The target was an adhesin from Brevibacillus. Its binding site lay across several β-strands and nearby loops, mixing charged and hydrophobic side chains.

Target sequence: MEIHQHDQLMAVMEKEFRGQAAEIQFTQWDSDGEDEEVTQFRGELIDVRLSDNEFGEKDLQLSFAVDGDQVVDILMEIPADEEDLAAFADGRLSIFGTEAEIVLKR

Starting nanobody (VHH): EVQLVESGGGLVQPGGSLRLSCAASGFSFEHYEMSWVRQAPGKGLEWIGRIAFADRKKYNPSLQSLVTISRDNSKNTLYLQMNSLRAEDTATYYCARGDLMEIDYDYWGQGTTVTVSS

Backbone model:
Amino acid sequence: MEIHQHDQLMAVMEKEFRGQAAEIQFTQWDSDGEDEEVTQFRGELIDVRLSDNEFGEKDLQLSFAVDGDQVVDILMEIPADEEDLAAFADGRLSIFGTEAEIVLKR
Amino acid sequence: EVQLVESGGGLVQPGGSLRLSCAASGFSFEHYEMSWVRQAPGKGLEWIGRIAFADRKKYNPSLQSLVTISRDNSKNTLYLQMNSLRAEDTATYYCARGDLMEIDYDYWGQGTTVTVSS
């Protein structure tokens, strides 16, 4: 399923991942796209928020419960235009940010 | 049904060039990381490189001067351009769809064979 709308993305995260254990891979890159930093962990999505930012794009904040009592917050910028935002199939959600990508797999 | 089909293999002389294709179907092609991997006769798998969303590329450092990965999302086709081919480049070449970072591929093609010989 290709996700082109912000409301659709939020609905998929709520329906398919909220309260579910998942493997998480968060990839960040510099503006030239060659230096990638990867963070991997196992966690449960407990909160998701989307807001406008000062650059005319949107900020997506994901909060994960890890080890039962710790919270990992992921902040990434996603396009304000409703286009290639995410893809969901077979329990795997990929979210495409302007300088980062996150994969959730349950 | 996810399918990956490689083509473009064959016999080529040393120093020659060849472009391999991988036709993809049954998934949102441009949203997945795609990789090329090869296996020489009697050897293990060797990762060549991958292309990620928005055409971010990464190559095996030992091969990066000899190969170029590209794709055409309008045709759901992945490409591998190989130049200055040598006998040691004789192998079966596979395309594979990435799942997670650590070279974890959930779907593979059947492979296309390249033979570099005089």
């Amino acid at each position: 399923m290709e996700i082109h709308q912000h409301d659709q993305l939020m609905a998929v995260m709520e329906k398919e991942f909220r309260g579910q254990a998942a493997e998480i891979q968060f990839t960040q890159w510099d503006s030239d796209g060659e230096d990638e930093e990867v963070t991997q962990f196992r966690g449960e999505l407990i909160d998701v928020r989307l807001s406008d930012n000062e650059f005319g794009e949107k900020d997506l904040q994901l909060s994960f419960a890890v080890d039962g009592d710790q919270v990992v917050d992921i902040l990434m910028e996603i396009p304000a235009d409703e286009e290639d935002l995410a893809a969901f199939a077979d329990g795997r959600l990929s979210i495409f940010g302007t300088e980062a990508e996150i994969v959730l797999k349950r | 049904e996810v399918q990956l089909v490689e083509s473009g293999g064959g016999l080529v002389q040393p120093g020659g060039s060849l472009r391999l294709s991988c036709a993809a179907s049954g998934f949102s092609f441009e949203h997945y990381e795609m990789s090329w991997v090869r296996q020489a006769p009697g050897k293990g798998l060797e990762w060549i490189g991958r292309i990620a969303f928005a055409d971010r590329k990464k190559y095996n450092p030992s091969l990066q001067s000899l190969v170029t990965i590209s794709r055409d999302n309008s045709k759901n086709t992945l490409y591998l351009q190989m130049n200055s081919l040598r006998a040691e480049d004789t192998a079966t070449y596979y395309c594979a769809r990435g799942d997670l970072m650590e070279i974890d591929y959930d779907y593979w093609g059947q492979g296309t064979t390249v033979t570099v010989s005089s």

All structures and binding effects described here were predicted by computer, not measured in experiments. Each mutant was built on the template, meaning the best design so far, and compared with it. Numbering runs sequentially along each chain, and residues belong to the nanobody unless marked as the target's.

## Mutant 1: S28K/R56Y/L100F

In the starting design, S28 in CDR1 hydrogen-bonded to target E2, and L100 in CDR3 rested against target V103. R56 in CDR2 lay against target W29 and formed salt bridges with target E36 and E101. Replacing all three gave a far poorer predicted binder. It had no reliable pose, and no single substitution could be blamed.

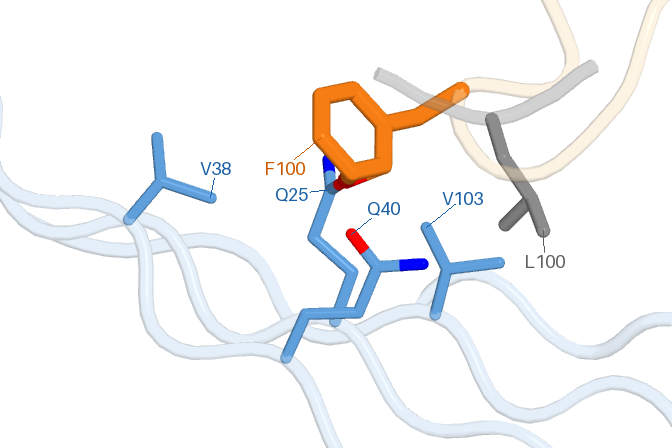
L100F is shown near target Q25, V38, Q40 and V103, with the old side chain gray, the new one orange and target residues blue. The close-ups each come from a single predicted structure, whose polar contacts are dashed; the discussion ignores those that don't recur across predictions.

## Mutant 2: R56G

Glycine removed the side chain that had touched target W29, E36 and E101. This alone made a far poorer predicted binder, which could not be placed with confidence. Losing two salt bridges and the tryptophan contact was the likely cause.

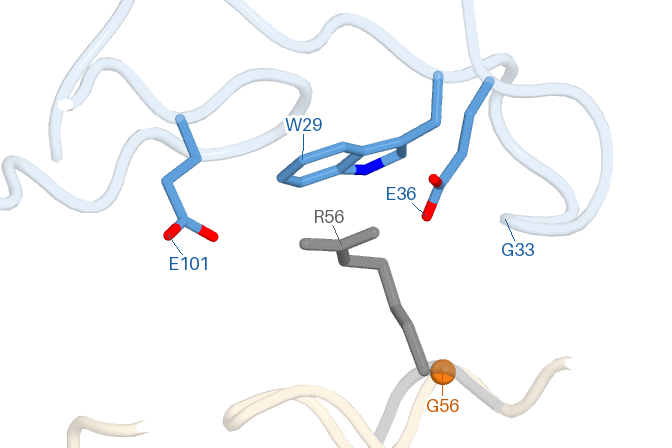
R56G is overlaid on the template's pose near target W29, E36 and E101.

## Mutant 3: L100E

The leucine against target V103 became glutamate. Predicted binding was about the same, and the template was kept. E100 still touched V103, but the pose shifted. CDR2 gained contacts with target W29 and E36 while CDR1 lost packing against target E2, A87 and R92, perhaps an even trade.

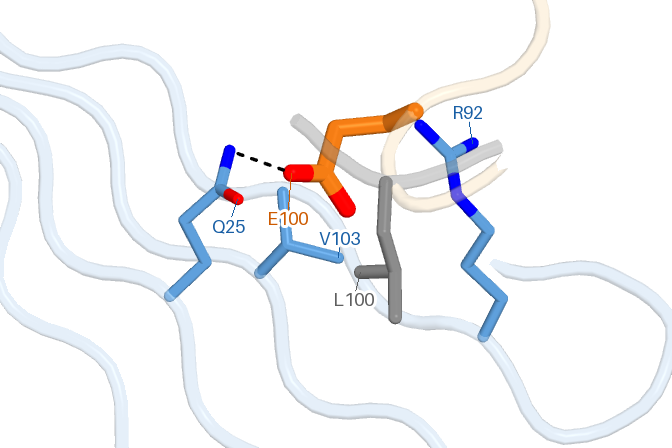
L100E is shown with target Q25, R92 and V103.

## Mutant 4: R56I

Isoleucine replaced the arginine bridging target E36 and E101. The result was a much poorer predicted binder, with no dependable pose. A branched hydrocarbon might suit target W29, but it offered the glutamates no charge to pair with.

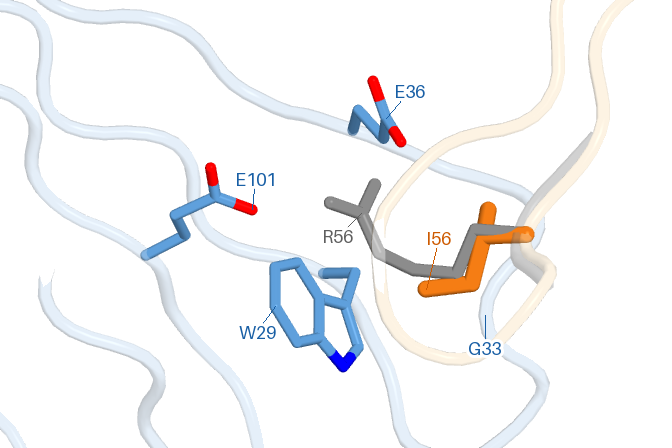
R56I is overlaid on the template's pose beside target W29, E36 and E101.

## Mutant 5: L100Q

Glutamine took the place of the leucine on target V103. The mutant was neither a better nor a poorer predicted binder, so leucine stayed. Q100 kept that contact and added hydrogen bonds to target E101 and, through its backbone, target Q25. The pose shifted as with L100E, and lost CDR1 contacts may have offset the gains.

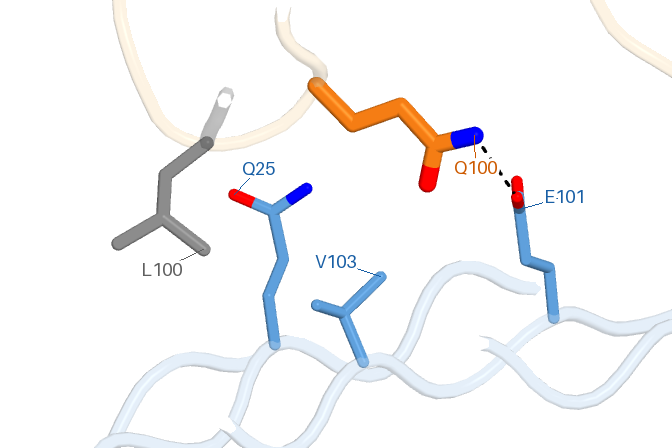
L100Q is shown with target Q25, E101 and V103.

## Mutant 6: R56L

Leucine was tried in place of the arginine contacting target W29, E36 and E101. It gave a far poorer predicted binder. No trustworthy pose emerged, suggesting that hydrophobic bulk could not stand in for the salt bridges.

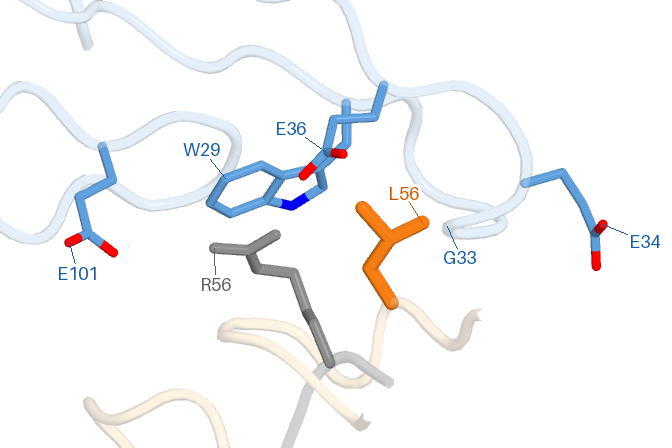
R56L is shown near target W29, E36 and E101.

## Mutant 7: E30K

E30 in CDR1 had placed a negative charge close to another, target D84. Lysine made a better predicted binder, which became the template. K30 formed a salt bridge with D84, probably turning repulsion into attraction.

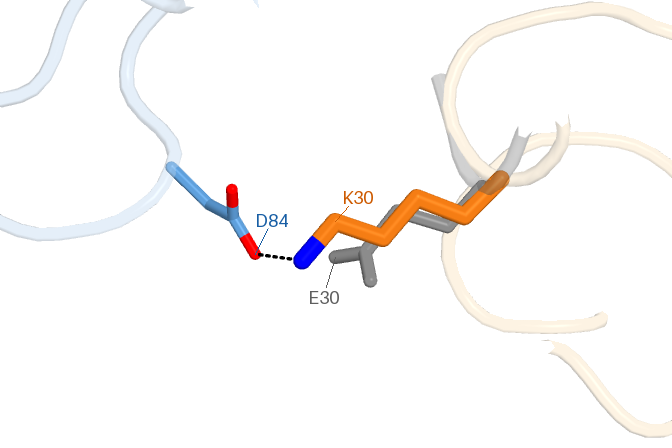
E30K is shown beside target D84.

## Mutant 8: R56F

Phenylalanine put an aromatic ring where arginine had met target W29, E36 and E101. The mutant was a far poorer predicted binder and lacked a reliable pose. Any affinity between aromatic rings that might have been expected apparently failed to make up for the missing charge.

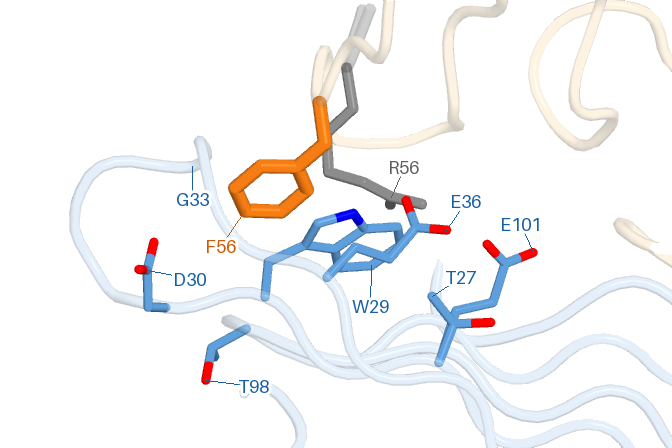
R56F is shown with target residues including W29, E36 and E101.

## Mutant 9: M101G

M101 in CDR3 had leaned on target Q40. Removing its side chain produced a better predicted binder, and the substitution was carried forward. The G101 backbone hydrogen-bonded to target Q25, possibly because a small, flexible residue let the loop settle against the strand.

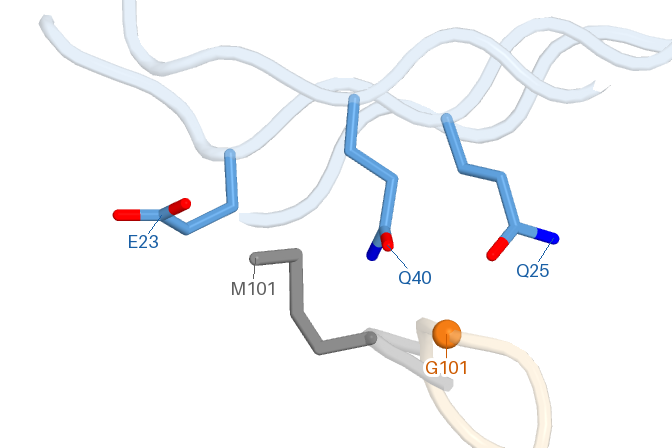
M101G is shown with target E23, Q25 and Q40.

## Mutant 10: S28I/R50T/D99N

In the template, S28 grazed target E2, R50 in CDR2 formed a salt bridge with target E36, and D99 in CDR3 paired with target R92 and K105. Together the substitutions made a much poorer predicted binder.

I28 packed against E2, while T50 had no stable contact and K58 took up target E36. N99 hydrogen-bonded to both basic residues but lacked the salt bridges, and H31 lost its hydrogen bond to target D84. Removing two charges was a plausible cause, though neither was tested alone.

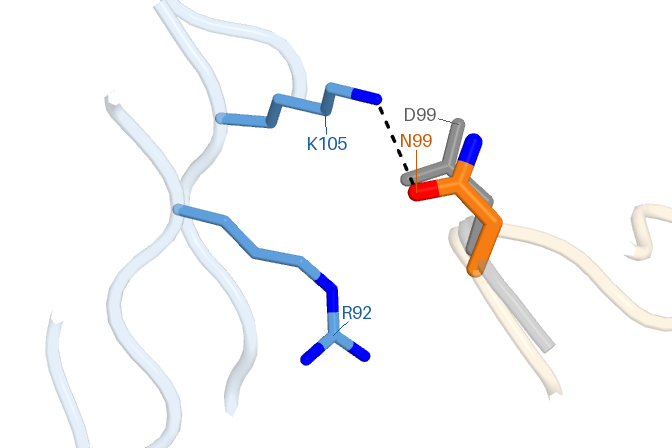
D99N is shown with target R92 and K105.

## Mutant 11: S28T

Threonine added a methyl group to the serine that brushed target E2. This was a poorer predicted binder. T28 touched E2 just as lightly, so the contacts did not explain the loss.

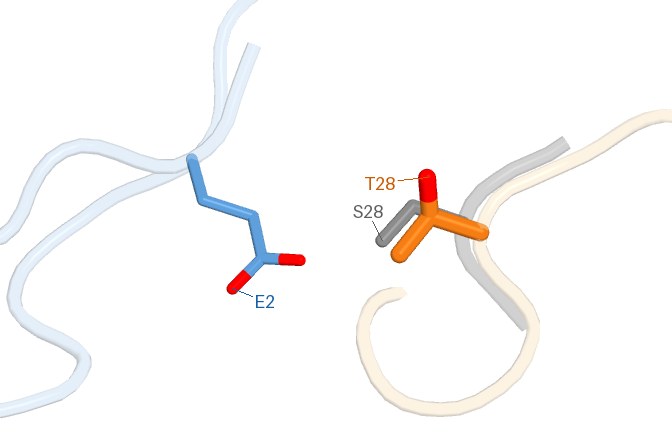
S28T is shown beside target E2.

## Mutant 12: L100E

Glutamate was tried again, now that L100 lay against target E23, Q25 and V103. On this template it gave a poorer predicted binder. E100 held no lasting contact, and although E102 reached target Q25, D99 lost its bonds to target R92 and its packing against target K105. The leucine probably had more to lose in this setting, and target E23 may have repelled the new carboxylate.

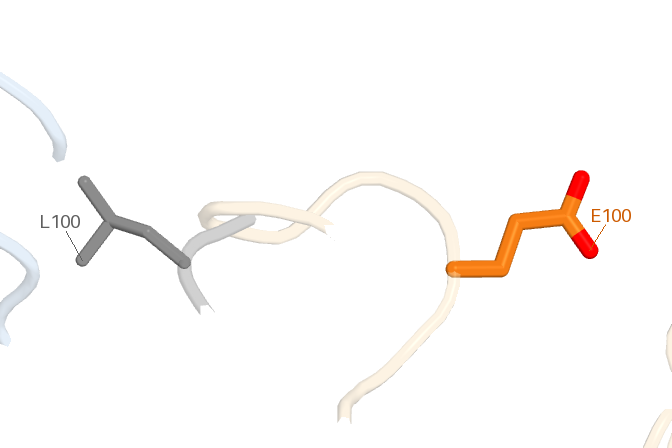
L100E is shown with the template overlaid on the new pose and no target residue near enough to draw.

## Mutant 13: G98N

G98 in CDR3, only marginally in contact with target R92, became asparagine. Predicted binding was essentially unchanged, and glycine was retained. N98 remained just as peripheral, which probably explained the indifference.

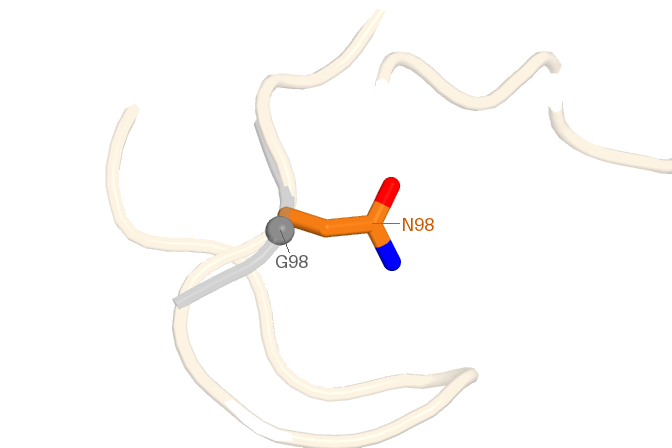
G98N is shown with no target residue close enough to draw.

## Mutant 14: H31A/L100I/G101S

H31 in CDR1 had touched target E2, A87 and F96 and hydrogen-bonded to target D84. L100 covered target E23, Q25 and V103, and the G101 backbone bonded to that same Q25. The triple mutant was a better predicted binder and became the template.

A31 kept target F96 and made a backbone hydrogen bond to target R92, while D99 lost its own. I100 preserved leucine's contacts, and S101 had no steady partner. K30 gained target F96, and F53 in CDR2 left target D84 for target W29 and E101. The smaller residue at 31 may have allowed this repacking, but the credit could not be divided.

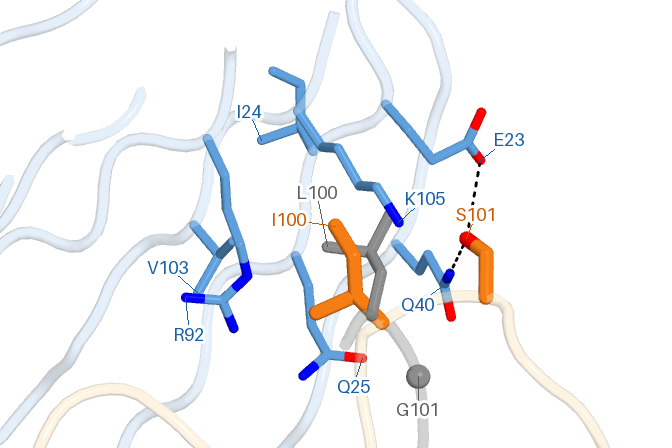
L100I/G101S is shown with target residues including E23, Q25 and V103.

## Mutant 15: K30R/R50H/R56W

K30 had contacted target D84 and F96, R50 had paired with target E36, and R56 had held target W29, E36 and E101. Changing all three yielded a far poorer predicted binder.

R30 kept lysine's partners and added bonds to target E2 and A86. W56 spread over target W29 and the G33 to E36 stretch. However, H50 and W56 offered target E36 hydrogen bonds instead of salt bridges, K58 lost its bridge there, and the nanobody's E33 came close. E102 also lost target K105. Broader packing apparently could not repay the lost charge pairing.

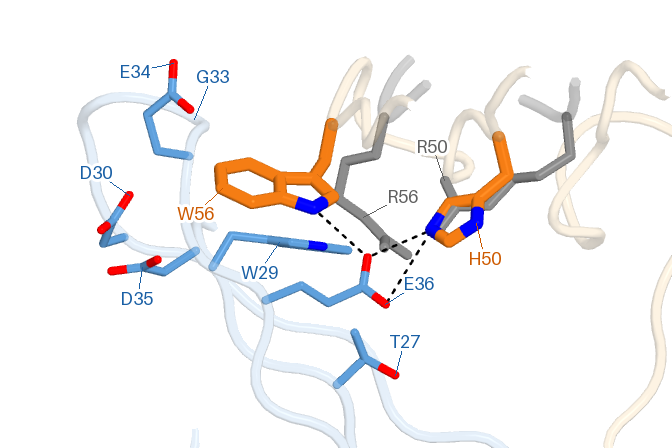
R50H/R56W is shown with target residues including W29, E34, D35 and E36.

## Mutant 16: F53H/D99L/I100L

F53 had sat against target W29, F96 and E101, D99 had bridged target R92 and K105, and I100 had covered target E23, Q25 and V103. A much poorer predicted binder resulted. H53 retained only target F96, L99 touched both basic residues without salt bridges, and L100 lost target E23 while gaining a backbone bond to target Q25. Since earlier templates carried L100, the lost aromatic packing and charge were the likelier causes.

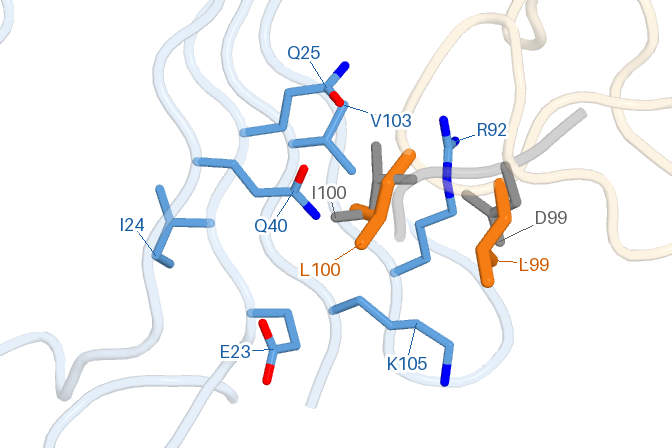
D99L/I100L is shown with target residues including Q25, R92, V103 and K105.

## Mutant 17: Y32D/R56W/S101Q

Y32 in CDR1 had rested on target R92, R56 had engaged target W29, E36 and E101, and S101 had no regular contact. This combination was a far poorer predicted binder, and its pose was uncertain. That fitted every other loss of R56, although the accompanying substitutions may have contributed.

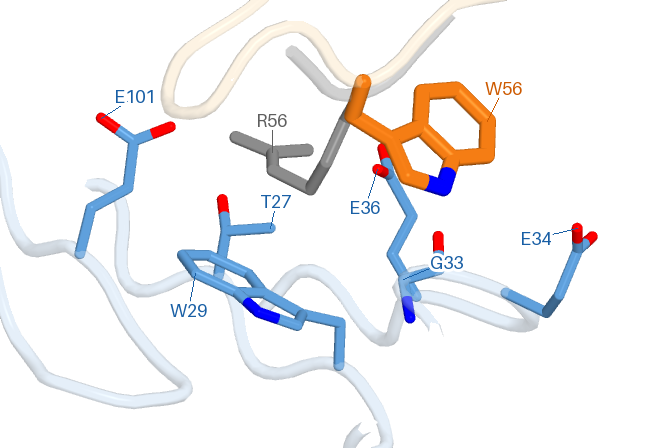
R56W is overlaid on the template's pose near target W29, E36 and E101.

## What the predictions favored

The best design was mutant 14, carrying E30K/H31A/L100I/M101S relative to the start. It was a far better predicted binder than the starting nanobody, with a confidently modelled interface.

Final sequence: EVQLVESGGGLVQPGGSLRLSCAASGFSFKAYEMSWVRQAPGKGLEWIGRIAFADRKKYNPSLQSLVTISRDNSKNTLYLQMNSLRAEDTATYYCARGDISEIDYDYWGQGTTVTVSS

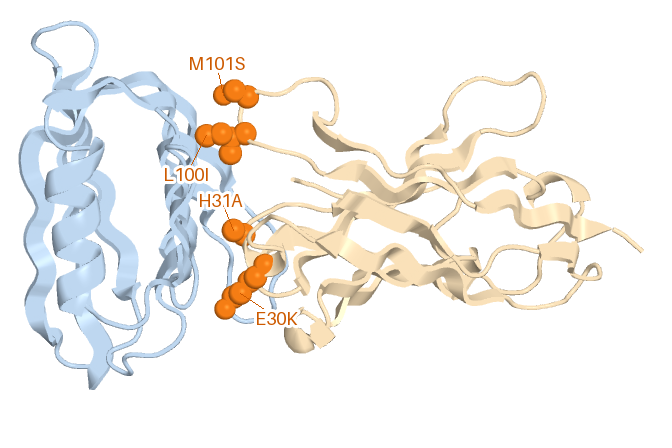
The final complex is shown with the target pale blue, the nanobody pale orange and side chains that differ from the start as orange spheres.

Above all, the predictions favored matched charges. Arginine at 56 paired with target E36 and E101 while lying against target W29, and every mutant lacking it fared far worse. R50 and K58 also met target E36, lysine at 30 suited target D84, and acidic D99 and E102 faced the target's basic R92/K105 patch. Of these positions, only 30 and 56 were tested singly.

Around those charges, the favored design had an aromatic F53 against target W29 and F96, a small residue at 31, and an aliphatic one at 100 over target V103. Position 101 did better as glycine than as methionine and also accommodated serine. The predictions argued against an acid at 30, an acid at 100 once that position lay near target E23, threonine at 28, and trading salt bridges for hydrophobic bulk.